The target was a GNAT family N-acetyltransferase from Acetobacterium, with this sequence: MGDIMETIHEGKNKFYIGADEDDPIAQVNFSLENENKIVIEHVYVSRELREQGIGKILVEKMVDYAREEHKKITSRCSYADEILTKNKEYADIYEQQ

The binder was a nanobody, which started out as: QVQLVESGGGLVQAGGSLRLSCAASGRTRSIKAVGWFRQAPGKEREIVGAIITVIDKPYYADSVRGRVTISRDYAQNTVYLQMNSLKPEDTAVYYCAAETYYVLFGIPPEGVYNYWGQGTQVTVSS

Co-folded model of the target and the binder:
Amino acid sequence: MGDIMETIHEGKNKFYIGADEDDPIAQVNFSLENENKIVIEHVYVSRELREQGIGKILVEKMVDYAREEHKKITSRCSYADEILTKNKEYADIYEQQ
Amino acid sequence: QVQLVESGGGLVQAGGSLRLSCAASGRTRSIKAVGWFRQAPGKEREIVGAIITVIDKPYYADSVRGRVTISRDYAQNTVYLQMNSLKPEDTAVYYCAAETYYVLFGIPPEGVYNYWGQGTQVTVSS
């Protein structure tokens, strides 16, 4: 994992890192609340990968996806809420609560 | 579109230091990583290091580890390469490059960078 580059893959209602969608080393799951709003449901990062910022990377991927889809983003995941709240660059797209 | 402009190159004596700047303009929010590369005459271009913007975390090539630092100034959309204990073999044209498609960690490979600066010459004399 150190210097090896990993890419984010698109799965069913999620983005994940790892060779297998069903056994990811990290992922972010989402749903559509309505046609204009994406909800981050959960962020998972394997214990071996924690403290490397991978969760922030996955939340940023969700923001990029929401911008491409012309939608707002909210969250039912406290981890994602904390990231979205702290980064003012997301203020235009993040709908808290 | 992203534009990158390097500055800060010049002539320096061995053992000295230089700070290079990479000023970004345009759609800077799209930048996922900024890499620093160098190319000595007759050599292939090589990575020096990169910074992953979302986590504000730099990564360095083994050949320069311990002698360089990459940092960012968010307000100025500028990435810096601080080089210390310079040696004649550090003589090269230094380039910054930006990657805007993939959210990654580690040092992104040269082929994924889609915007490049013009380069700035660093010459280290003995």
């Amino acid at each position: 994992m150190g210097d090896i580059m990993e890419t984010i893959h698109e799965g069913k209602n999620k983005f994940y890192i790892g060779a297998d969608e069903d056994d990811p080393i990290a992922q972010v799951n989402f749903s559509l609340e309505n046609e204009n709003k994406i909800v981050i449901e959960h962020v998972y990062v394997s214990r071996e990968l924690r403290e490397q910022g991978i969760g922030k990377i996955l939340v940023e991927k969700m923001v990029d996806y929401a911008r491409e889809e012309h939608k707002k983003i909210t969250s039912r995941c406290s981890y994602a809420d904390e990231i979205l709240t702290k980064n003012k660059e997301y203020a235009d797209i993040y709908e808290q609560q | 579109q992203v534009q990158l402009v390097e500055s800060g190159g010049g002539l320096v004596q061995a053992g000295g230091s230089l700070r290079l700047s990479c000023a970004a303009s345009g759609r800077t929010r799209s930048i996922k990583a900024v890499g620093w590369f160098r190319q000595a005459p007759g050599k292939e271009r090589e990575i020096v290091g990169a910074i992953i913007t979302v986590i504000d975390k730099p990564y360095y090539a083994d050949s320069v580890r311990g002698r360089v630092t990459i940092s960012r100034d968010y307000a100025q959309n500028t990435v810096y390469l601080q080089m210390n204990s310079l040696k004649p073999e550090d003589t090269a044209v230094y380039y910054c490059a930006a990657e805007t498609y993939y959210v990654l960690f580690g040092i992104p490979p040269e082929g994924v960078y889609n915007y490049w600066g013009q380069g700035t010459q660093v010459t280290v004399s003995s």

Let's look at the site, numbering each chain sequentially. The target offered a hydrophobic patch formed by Ile8, Ile17, Ile25, Leu49, Ile54 and Ile57. Alongside it ran charged helical residues, including Lys56, Glu60, Lys61, Asp64 and Arg67. Every structure and binding change here was computed rather than measured.

## Step 1: Thr53→Leu and Pro109→Thr

The predicted verdict on Thr53→Leu in CDR2 with Pro109→Thr in CDR3 was improved binding. The starting design had no reliable placement on the target, and this one did. Yet neither new residue kept a lasting contact, so the interface doesn't explain the gain, and we can't credit either swap alone. This became the parent sequence, our best design so far.

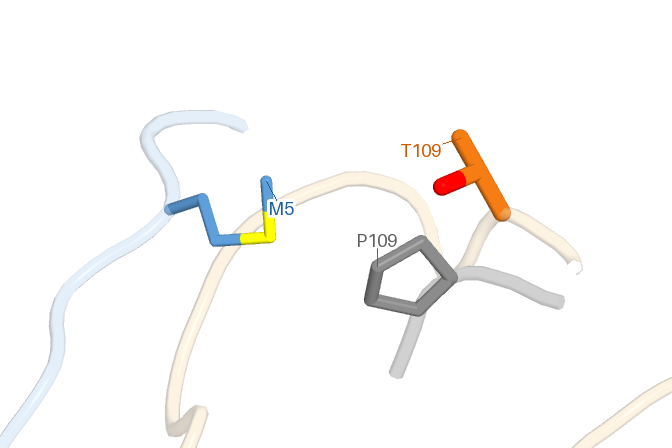
Pro109→Thr near target Met5, with the old side chain gray, the new one orange and target residues blue. In every panel, a dashed line is a polar contact in that particular model; the text counts only contacts that most of the models share.

## Step 2: Tyr102→Glu

Versus the parent sequence, Tyr102→Glu in CDR3 was predicted to bind far worse. The tyrosine had rested against target Ile8, Ile57 and Glu60, hydrogen bonding to that glutamate. With the swap, the binder could no longer be placed reliably. Losing a broad ring and putting a negative charge beside Glu60 probably both hurt. Tyrosine stayed.

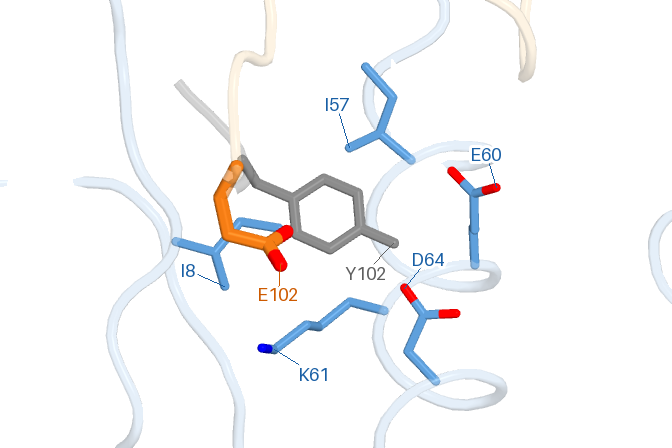
Tyr102→Glu with target Ile8, Ile57, Glu60, Lys61 and Asp64.

## Step 3: Arg29→Tyr and Gly106→Ile

Once Arg29→Tyr in CDR1 and Gly106→Ile in CDR3 were made, the binder was expected to grip more loosely than the parent sequence. Arg29 had formed a salt bridge with target Asp92, despite lying against the like-charged Arg67. Gly106 had only grazed target Asp3 and Ile4. The variant's position was uncertain, perhaps through losing the bridge or the glycine's flexibility, and both swaps were dropped.

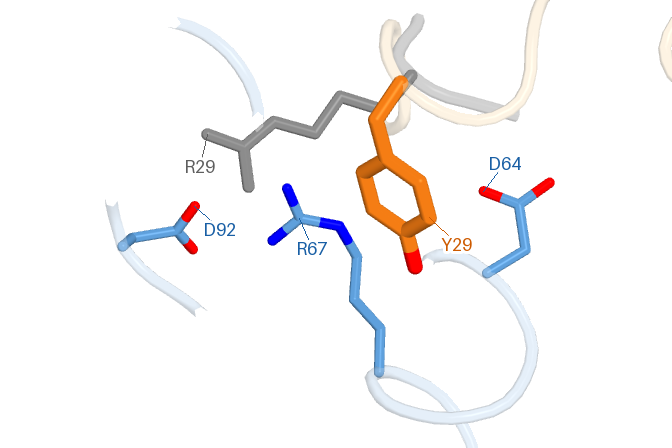
Arg29→Tyr with target Asp64, Arg67 and Asp92.

## Step 4: Ile55→Val and Gly106→Asp

For Ile55→Val in CDR2 with Gly106→Asp, the computed verdict was reduced binding. Ile55 had covered target Gly53, Lys56 and Ile57, and no dependable arrangement emerged after the swaps. Valine offers less surface, while aspartate may have brought an unwelcome charge near target Asp3. Either could have been responsible, and neither was kept.

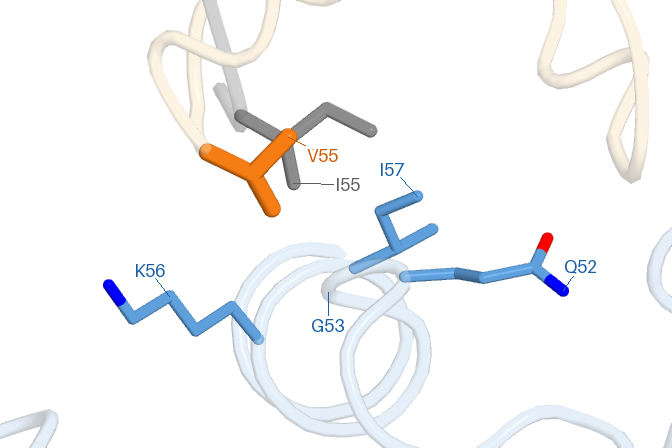
Ile55→Val with target Gln52, Gly53, Lys56 and Ile57.

## Step 5: Ile55→Leu

Compared with the parent sequence, Ile55→Leu bound about equally well in the prediction. Leucine met the same target residues, Gly53, Lys56 and Ile57. This spot apparently accepted a hydrophobic side chain of the same size with different branching. With nothing gained, isoleucine remained.

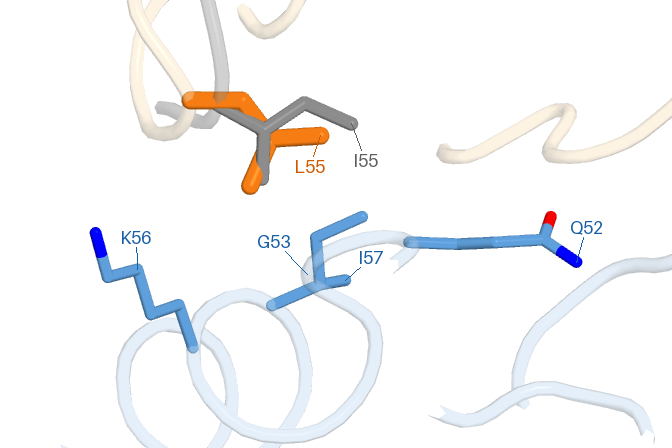
Ile55→Leu with target Gln52, Gly53, Lys56 and Ile57.

## Step 6: Phe105→Ala

With Phe105→Ala in CDR3, the modelled grip was about as tight as that of the parent sequence. The ring had lain against target Glu6, Leu49 and Ile54. Alanine met Ile4 and Met5 instead, while the binder's Val103 lost touch with Met5. The new contacts may have offset the old, so even a well-packed ring can be dispensable. The parent sequence kept phenylalanine.

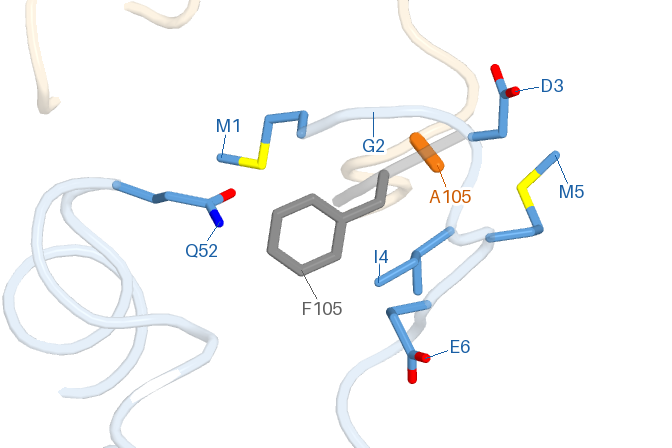
Phe105→Ala with target Met1 through Glu6, and Gln52.

## Step 7: Tyr102→Lys and Val112→Arg

The predicted verdict on Tyr102→Lys with Val112→Arg, both in CDR3, was greatly reduced binding. Tyr102 had leaned on target Ile8, Ile57 and Glu60, whereas Val112 had just brushed Met5. Lysine might in principle pair with Glu60, but the binder found no convincing placement. A flexible, charged chain may be a poor cover for isoleucines, although the arginine could share the blame. Both were discarded.

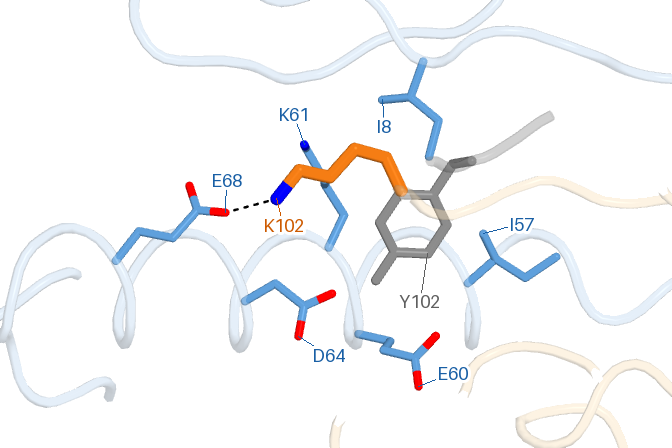
Tyr102→Lys with target Ile8, Ile57, Glu60, Lys61, Asp64 and Glu68.

## Step 8: Tyr102→Thr and Thr109→Ser

Against the parent sequence, Tyr102→Thr with Thr109→Ser was computed to bind much worse. Again the binder's position became uncertain. Thr109 had no persistent target contact to lose, so suspicion falls mainly on position 102. Threonine has a hydroxyl but lacks the ring and reach that let tyrosine span target Ile8, Ile57 and Glu60. Neither swap was retained.

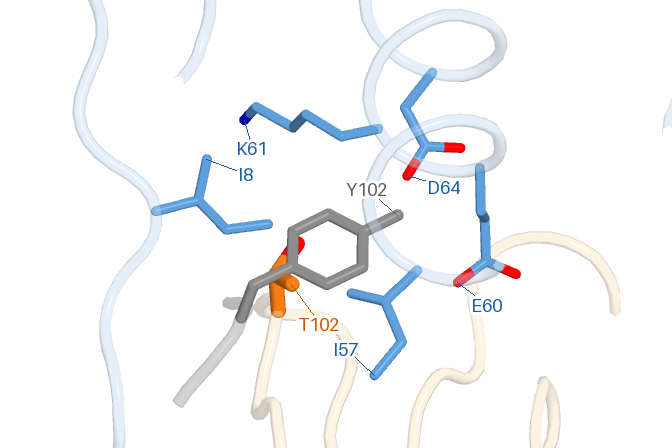
Tyr102→Thr with target Ile8, Ile57, Glu60, Lys61 and Asp64.

## Step 9: Ile52→Gln

Once Ile52→Gln was made in CDR2, the binder was predicted to hold the target more tightly than the parent sequence did. Isoleucine had only skimmed target Ile57, while glutamine settled against it, plausibly thanks to its longer reach. Notice that the binder's Tyr102 lost its hydrogen bond to target Glu60, so that particular bond seemed expendable. This became the parent sequence.

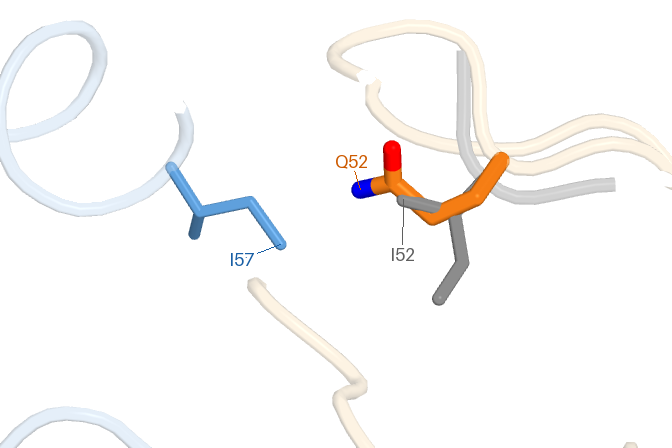
Ile52→Gln with target Ile57.

## Step 10: Val54→Ala

The computed verdict on Val54→Ala in CDR2 was sharply reduced binding. Valine had nestled against target Lys56, Ile57 and Glu60, and with alanine the complex had no reliable arrangement. Even charged residues offer carbon stems to pack against, and removing the valine's methyl groups probably left a gap along this helix. Valine stayed.

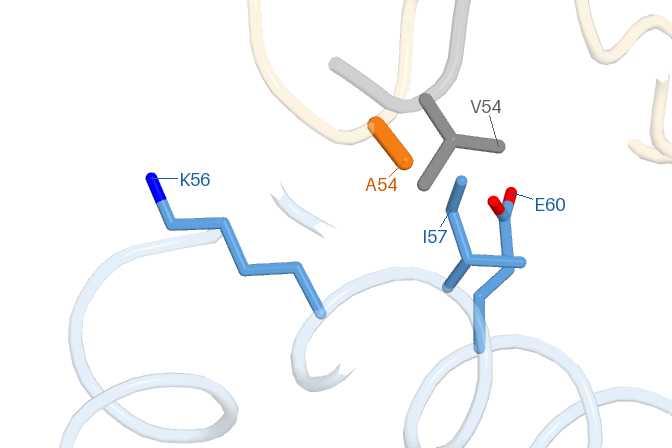
Val54→Ala with target Lys56, Ile57 and Glu60.

## Step 11: Arg29→Leu

Versus the parent sequence, Arg29→Leu was expected to bind worse. At this stage, the arginine's only notable interaction was its closeness to the like-charged target Arg67. Leucine removed that apparent repulsion but made just glancing contact with target Glu60, Arg67 and Glu89. Perhaps the positive charge suited this largely acidic neighborhood overall, which would also fit the earlier tyrosine result. Arginine was kept.

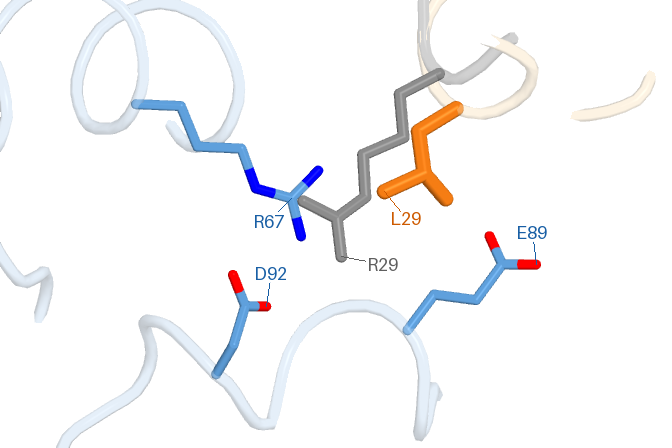
Arg29→Leu with target Arg67, Glu89 and Asp92.

## Step 12: Leu104→Ile and Val112→Pro

With Leu104→Ile and Val112→Pro in CDR3, the predicted grip was tighter than that of the parent sequence. Leucine had touched target Ile17 and Ile57, while isoleucine lay against Glu6, Ile8, Ile17 and Ile54. The binder's Arg72 also gained a salt bridge to target Glu89. Meanwhile, positions 103 and 112 both let go of target Met5. Better filling of the hydrophobic patch may have helped, as may a loop stiffened by proline. Both swaps entered the parent sequence.

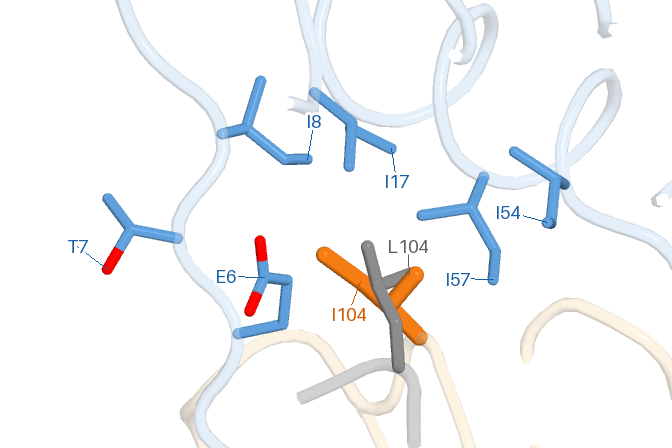
Leu104→Ile with target Glu6, Thr7, Ile8, Ile17, Ile54 and Ile57.

## Step 13: Tyr102→Glu and Phe105→Lys

For Tyr102→Glu with Phe105→Lys, the modelled verdict was far weaker binding. By now Tyr102 rested on target Ile8, Ile57 and Lys61 and hydrogen bonded to Asp64. Phe105 covered target Glu6, Ile25, Leu49 and Ile54. With charges replacing both rings, the binder lost its reliable placement. The glutamate alone had been very costly earlier, so the lysine's share is unclear. Both were dropped.

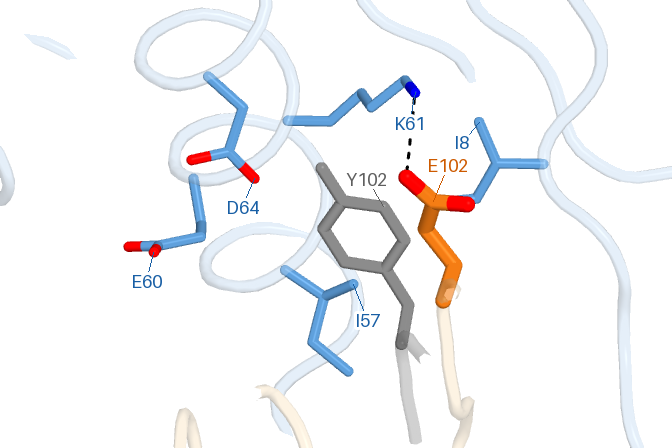
Tyr102→Glu with target Ile8, Ile57, Glu60, Lys61 and Asp64.

## Step 14: Glu99→Ile

Relative to the parent sequence, Glu99→Ile in CDR3 was predicted to bind better. Neither residue held a lasting contact with the target, so the contacts leave this unexplained. Removing a negative charge might help against an acidic target, or isoleucine might support the loop's shape. The swap joined the parent sequence.

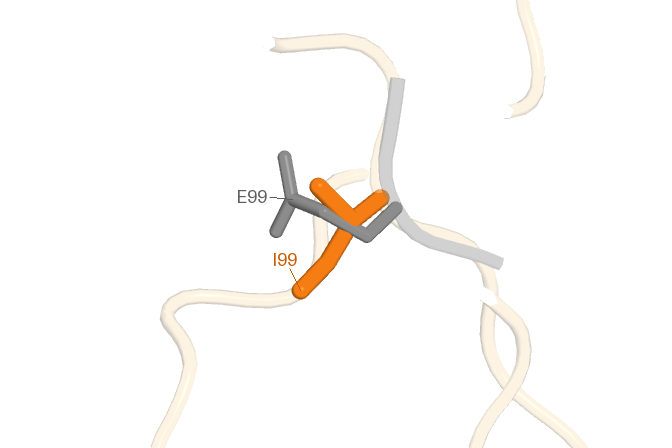
Glu99→Ile, with no target residue close enough to be drawn.

## Step 15: Tyr102→Met and Phe105→Gln

Once Tyr102→Met and Phe105→Gln were made, the binder was expected to hold on more loosely than the parent sequence. Methionine retained target Ile57 and Lys61 and touched Glu60, but gave up Ile8 and the hydrogen bond to Asp64. Glutamine left target Ile25, Leu49 and Ile54 for Met5 and a hydrogen bond to target Gln52. The new contacts apparently did not repay the losses, and neither swap stayed.

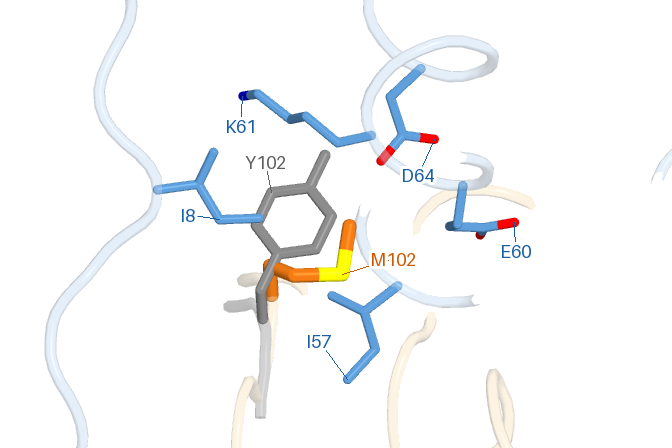
Tyr102→Met with target Ile8, Ile57, Glu60, Lys61 and Asp64.

## Step 16: Tyr102→Ile and Val103→Tyr

The predicted verdict on Tyr102→Ile with Val103→Tyr in CDR3 was greatly reduced binding. Isoleucine lay against target Glu60 and Lys61, losing Ile8, Ile57 and the bond to Asp64. Valine had grazed target Ile57, but the new tyrosine met Met5 instead. A ring one position along did not seem to replace the original, and both swaps were discarded.

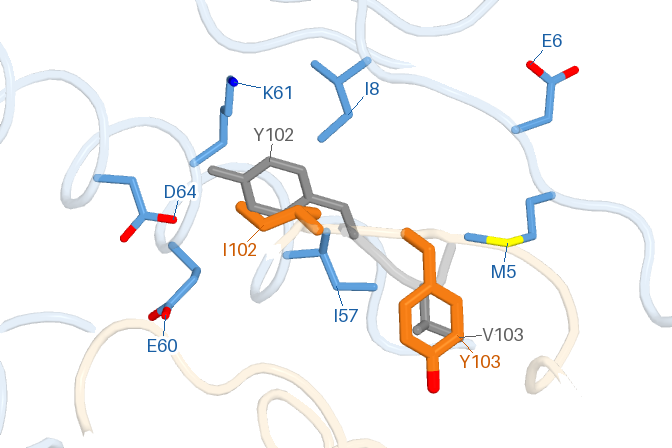
Tyr102→Ile and Val103→Tyr with target Met5, Glu6, Ile8, Ile57, Glu60, Lys61 and Asp64.

## What the target wanted

The best design came from step 14 and carried Ile52→Gln, Thr53→Leu, Glu99→Ile, Leu104→Ile, Pro109→Thr and Val112→Pro. It had a confidently modelled interface and was predicted to bind far better than the start. Its sequence was: QVQLVESGGGLVQAGGSLRLSCAASGRTRSIKAVGWFRQAPGKEREIVGAIQLVIDKPYYADSVRGRVTISRDYAQNTVYLQMNSLKPEDTAVYYCAAITYYVIFGIPTEGPYNYWGQGTQVTVSS

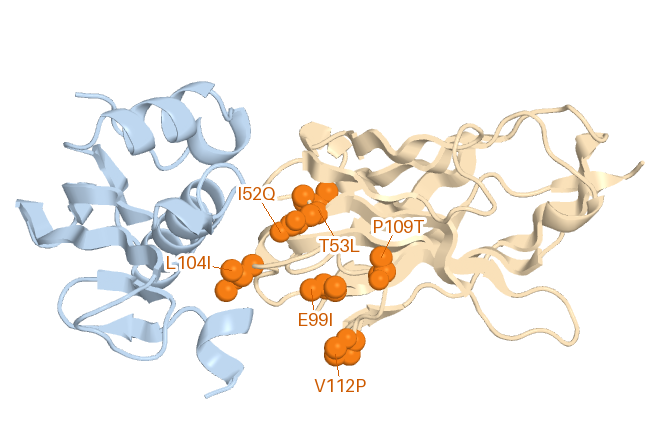
The whole final complex, with the target pale blue, the binder pale orange and side chains that differ from the start as orange spheres.

Above all, the predictions favored tyrosine at binder position 102, its ring against target Ile8, Ile57 and Lys61 and its hydroxyl reaching Asp64. Every variant replacing it fared worse, although only glutamate was tried alone. Beside it, Ile104 and Phe105 covered the hydrophobic patch, with alanine tolerated at 105.

Along the target helix bearing Lys56 and Ile57, the predictions favored valine at binder position 54, isoleucine or leucine at 55, and glutamine over isoleucine at 52. At the charged edge, they favored the binder's Arg29, which in the final model bridged to target Asp92. The binder's Lys32 paired with target Glu60 and Asp64, and its framework Tyr74 rested on Glu89, though neither was varied.

The predictions argued against shrinking Val54, making Arg29 hydrophobic, or trading Tyr102 for a charged or smaller side chain. Replacing Gly106 also looked risky, though it was only tried alongside other swaps.